Editing a minibinder against NusG

The target is NusG, a bacterial transcription termination and antitermination protein. The site is a largely hydrophobic patch of strands and loops, bordered by a helix bearing acidic side chains.

Target sequence: MEERDKGQWFVVHTLSGQENKVKESIERQLHLEGPDFPVYEVFIPIEKVSEVRQGKKTTTTRKCFPGYILVRMDLYTEGTTQINEKIWYFIREVQGVIGFVGSSDNPIPLSSGEVADLMRQGSAHEEKAKPKILFDIGETVRIKDGAFENFEGAIEEIDAERGKLKLMVSIFGRSTPVELEFWQVGRE

The binder has 68 residues, forming an opening loop and three helices.

Starting sequence: SPFFMSEEEVLRKAEEMARDDPSLRRVMRRLMRRLRRAGGDPEARRRVLAKMMLAMMLRMIERARAAQ

All structures here are computed, and every verdict on binding comes from a prediction about the interface, not a measurement. Each design edits the best design so far and is compared with it.

What do R29W and M57V do together? The design comes out behind in the prediction. In binder helix 2, W29 finds the target's F182. In helix 3, M57 lay against the target's V11, P45, F65, Y68 and L70; valine loses V11 and Y68, gains F43, and the binder shifts. Shorter reach may be the cost, though either edit could be responsible.

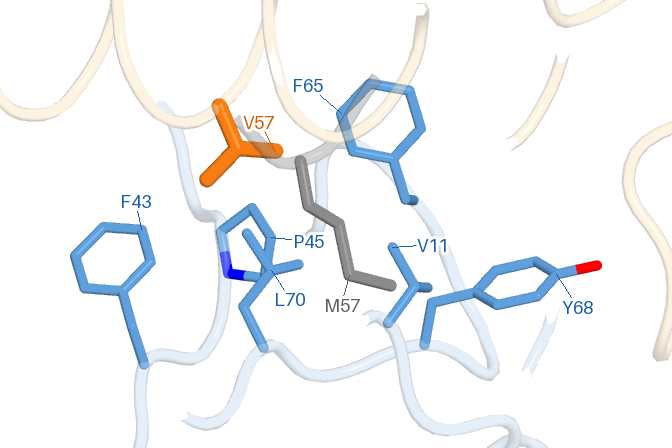
M57V beside target V11, F43, P45, F65, Y68 and L70, with the old side chain gray, the new one orange and target residues blue. Here and below, any dashes link polar atoms that lie close in one sampled model; the text goes by what most predictions agree on, which may be fewer bonds.

How does R59K, in helix 3, fare? It is predicted to be harmless. Lysine still rests on the target's L118 but drops arginine's hydrogen bond to that backbone. The binder's S23 picks one up, perhaps compensating.

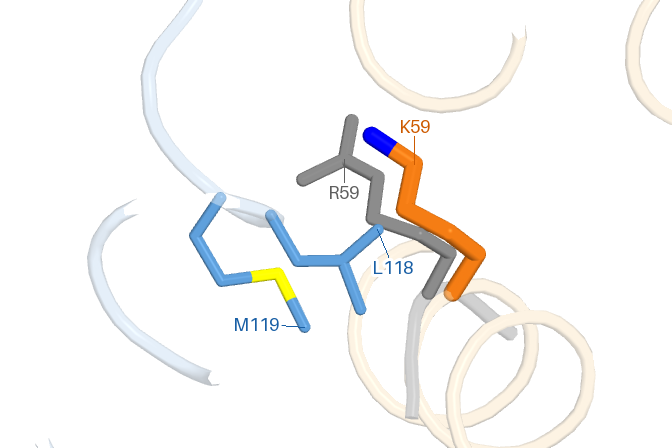
R59K beside target L118 and M119.

What about R46T with M57E, both in helix 3? Computed binding goes down sharply, and the binder can no longer be placed reliably. R46 only grazed the target's G102, whereas M57 filled a hydrophobic hollow. Burying a charge there is the likelier problem, although the edits are not separated.

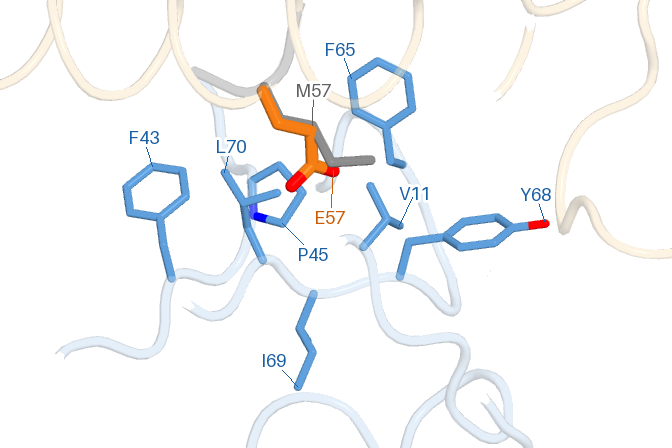
M57E laid onto the earlier pose, near target V11, P45, F65, Y68 and L70.

Does pairing F4H with R36K matter? Predicted binding hardly changes. As the binder shifts, position 4 in its opening loop trades the target's Y68 and V101 for H13. In helix 2, position 36 loses a faint touch on the target's W183.

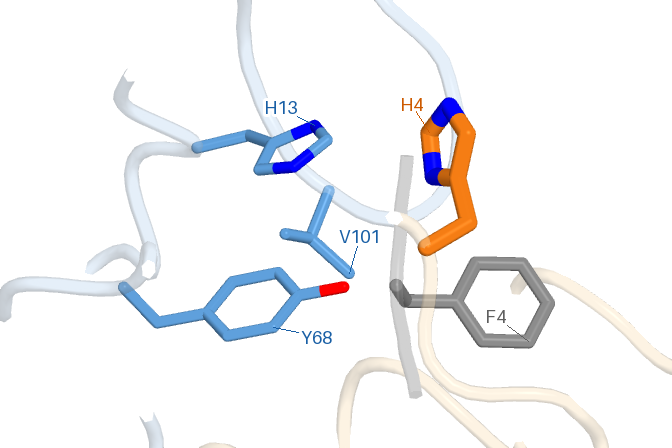
F4H beside target H13, Y68 and V101.

What happens with I61R in helix 3? It is expected to enhance affinity, and it is carried forward. Arginine keeps isoleucine's packing against the target's W9 and F43 and takes over a salt bridge to target E41 from the binder's R65. Its long stem and charged tip seem to suit this edge of the patch, despite the target's positive R72 nearby. The pose also adjusts.

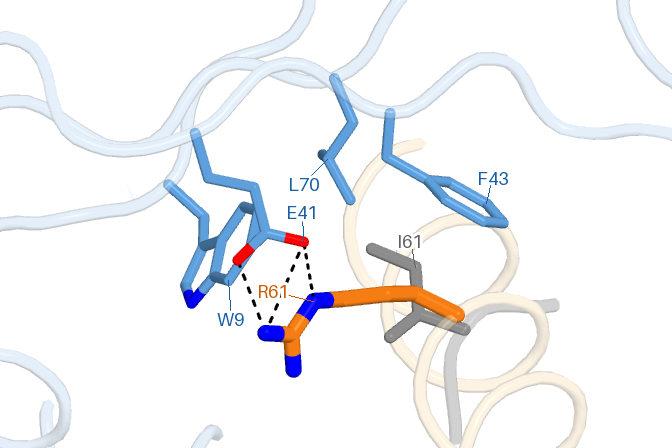
I61R beside target W9, E41, F43 and L70.

What comes of replacing two prolines, through P2N and P22S? Computed binding stays about level. Position 2, in the opening loop, loosens its contact with the target's I98, and position 22, in helix 2, loses a marginal one with target S123.

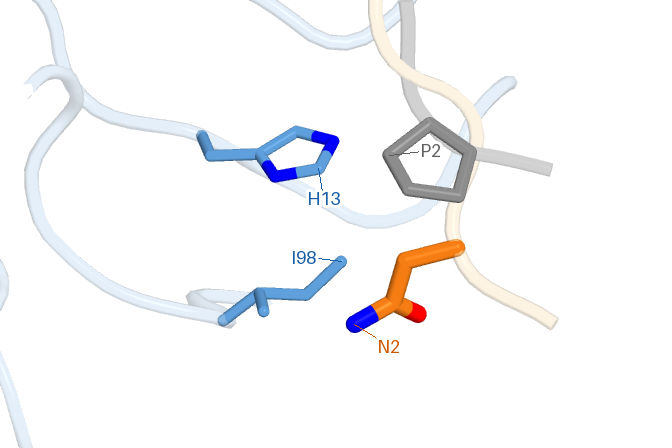
P2N beside target H13 and I98.

And P2N alone? It too is predicted to be harmless. Asparagine leaves the target's I98 and just brushes H13, suggesting that proline's packing contributes little.

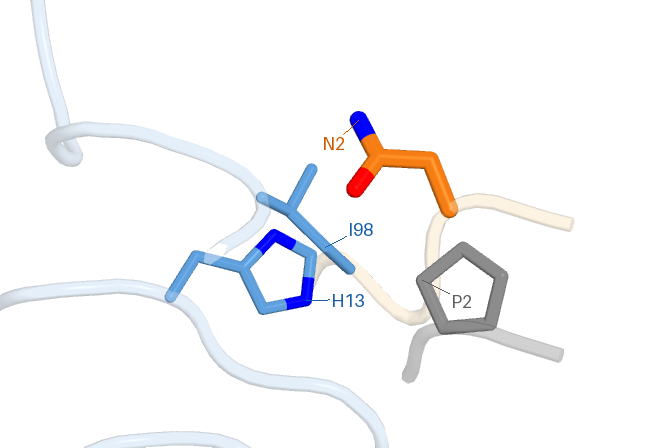
P2N on its own, beside target H13 and I98.

How do F3L and R36N compare? The prediction is essentially a tie. The binder's loop loses a backbone hydrogen bond to target Y68, while position 36 leaves target L134 and F135 and no longer holds a positive charge near R187. New helix 3 contacts with the target's L110 and E47 in the shifted pose may offset the losses.

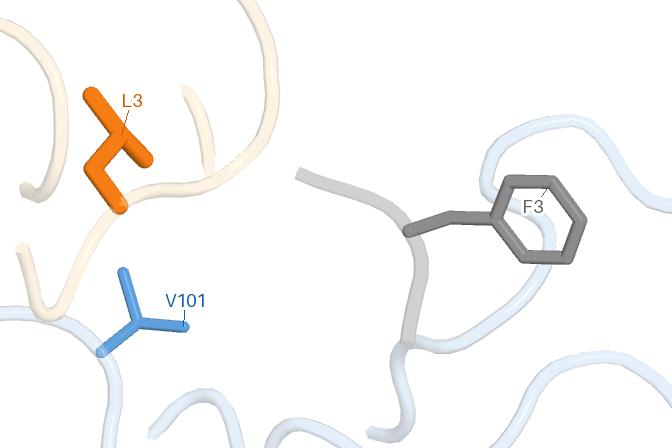
F3L near target V101, with the old binder laid onto the new pose.

What follows from F4M with M53E? The pair is expected to reduce affinity. Position 4 slackens against the target's H13, and position 53, in helix 3, gives up its packing on target Y68. Glutamate is plausibly a poor partner for that aromatic surface, but the other edit and a changed pose cloud the picture.

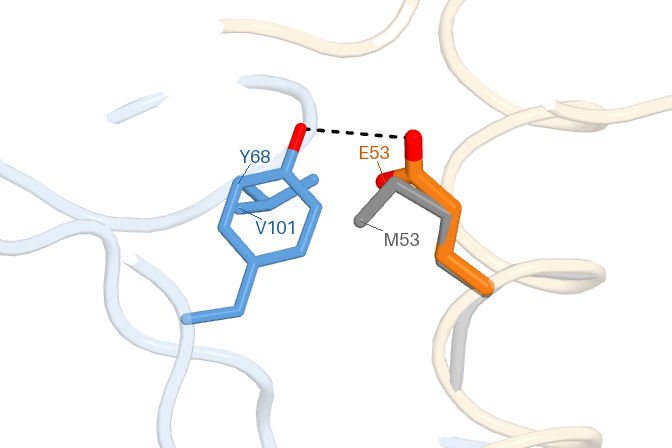
M53E near target Y68 and V101, with the old binder laid onto the new pose.

Where do F4S and L58V lead? This design comes out ahead in the prediction, and both edits stay. Serine exchanges packing on the target's H13 for hydrogen bonds with Y68. In helix 3, valine keeps the target's W9, L70 and L118, loses V115 and M119, and gains L110. Smaller side chains may let the binder settle differently, though neither edit can claim the credit alone.

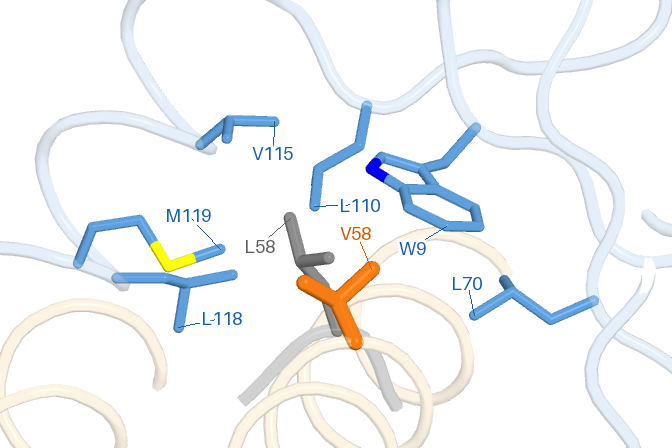
L58V beside target W9, L70, L110, V115, L118 and M119.

Do S4T and M53W make a difference? Computed binding barely moves. Threonine loses serine's hydrogen bonds to the target's Y68, while tryptophan lies against target F65 and Y68 as methionine did. Position 53 appears to accept a bulkier hydrophobic group, with some shift in pose.

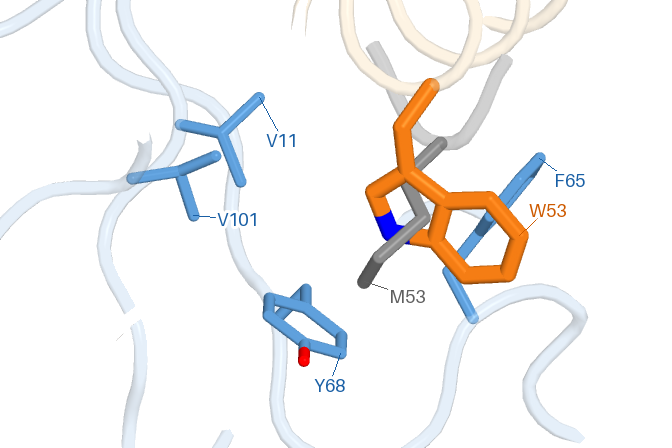
M53W beside target V11, F65, Y68 and V101.

How does P2N behave beside the retained S4? Again it is predicted to be harmless. Where proline skimmed the surface, asparagine hydrogen bonds with the target's H13 and the backbone of F100. These bonds bring no clear gain, possibly because they merely replace bonds to water.

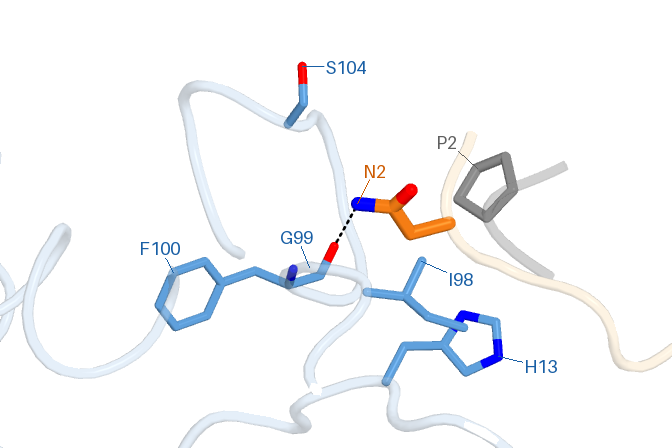
P2N near target H13, I98 and F100, with the old binder laid onto the new pose.

What is the effect of E16R with L54A? Computed binding goes up, and both edits are kept. Position 16, in helix 1, has no lasting target contact before or after. In helix 3, L54 touched the target's W9, F10, V11, I108, P109 and L110; alanine retains only L110, while the binder's K51 and M53 gain contacts. The contacts do not readily explain the result. Relieved crowding is possible, as is a better charge match with acidic parts of the target.

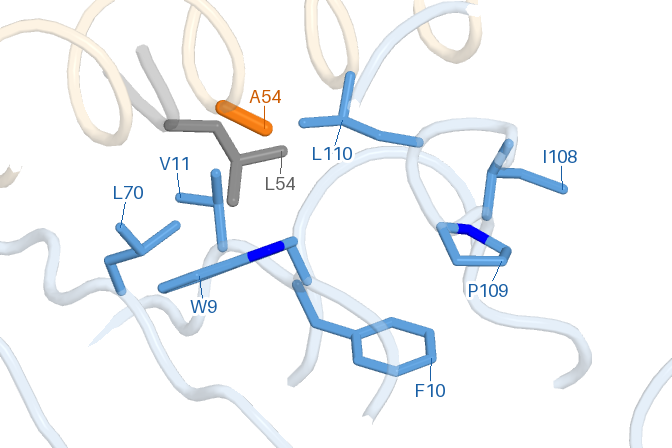
L54A beside target W9, V11, I108, P109 and L110.

What do P22Q and R29Y bring to helix 2? The design draws level in the prediction. Glutamine eases away from the target's G122. Tyrosine packs against target P131, F182 and W183 where arginine only grazed D145, yet the added contact yields no evident net benefit.

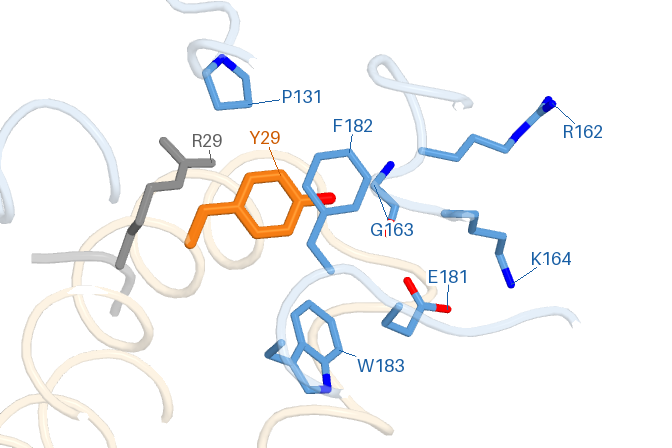
R29Y beside target P131, F182 and W183.

And R25M, in the same helix? Affinity is expected to stay much the same. Methionine reaches the target's W183, where arginine had no stable partner, while the binder's P22 leaves target G122. This outlying surface seems to offer little.

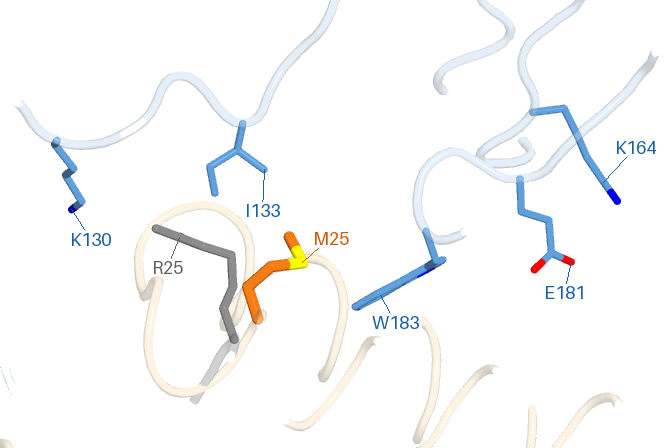
R25M near target K130, I133, K164, E181 and W183.

The best design overall carries F4S, E16R, L54A, L58V and I61R. It comes out far ahead of the start in the prediction, with a confidently modelled interface.

Final sequence: SPFSMSEEEVLRKAERMARDDPSLRRVMRRLMRRLRRAGGDPEARRRVLAKMMAAMMVRMRERARAAQ

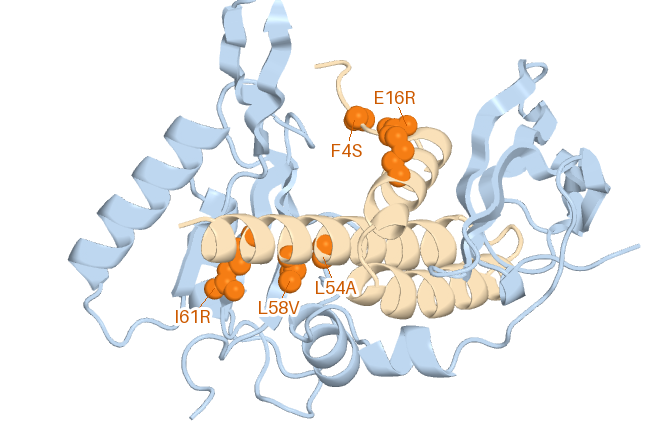
The final complex, with the target pale blue, the binder pale orange and side chains that differ from the start as orange spheres.

The predictions favor a hydrophobic face on binder helix 3. M57 reaches the target's V11, P45, F65, Y68 and L70, supported by M53, M56 and M60. Keep a long nonpolar side chain at 57 and a hydrophobic one at 53, since designs with valine at 57 or glutamate at either position fall behind. Bulk is not needed everywhere, as A54 and V58 suit the surface around the target's L110, W9 and L118, though each arrives with a second edit.

Around that core, the predictions favor positive side chains facing target acids. Binder R61, the one gain traced to a single edit, pairs with the target's E41 and D5, while binder R30, R34 and K51 meet target D117 and E114. The opening loop tolerates varied side chains, and extra packing near the target's W183 brings no clear predicted reward. Above all, avoid putting an acidic side chain into the hydrophobic center.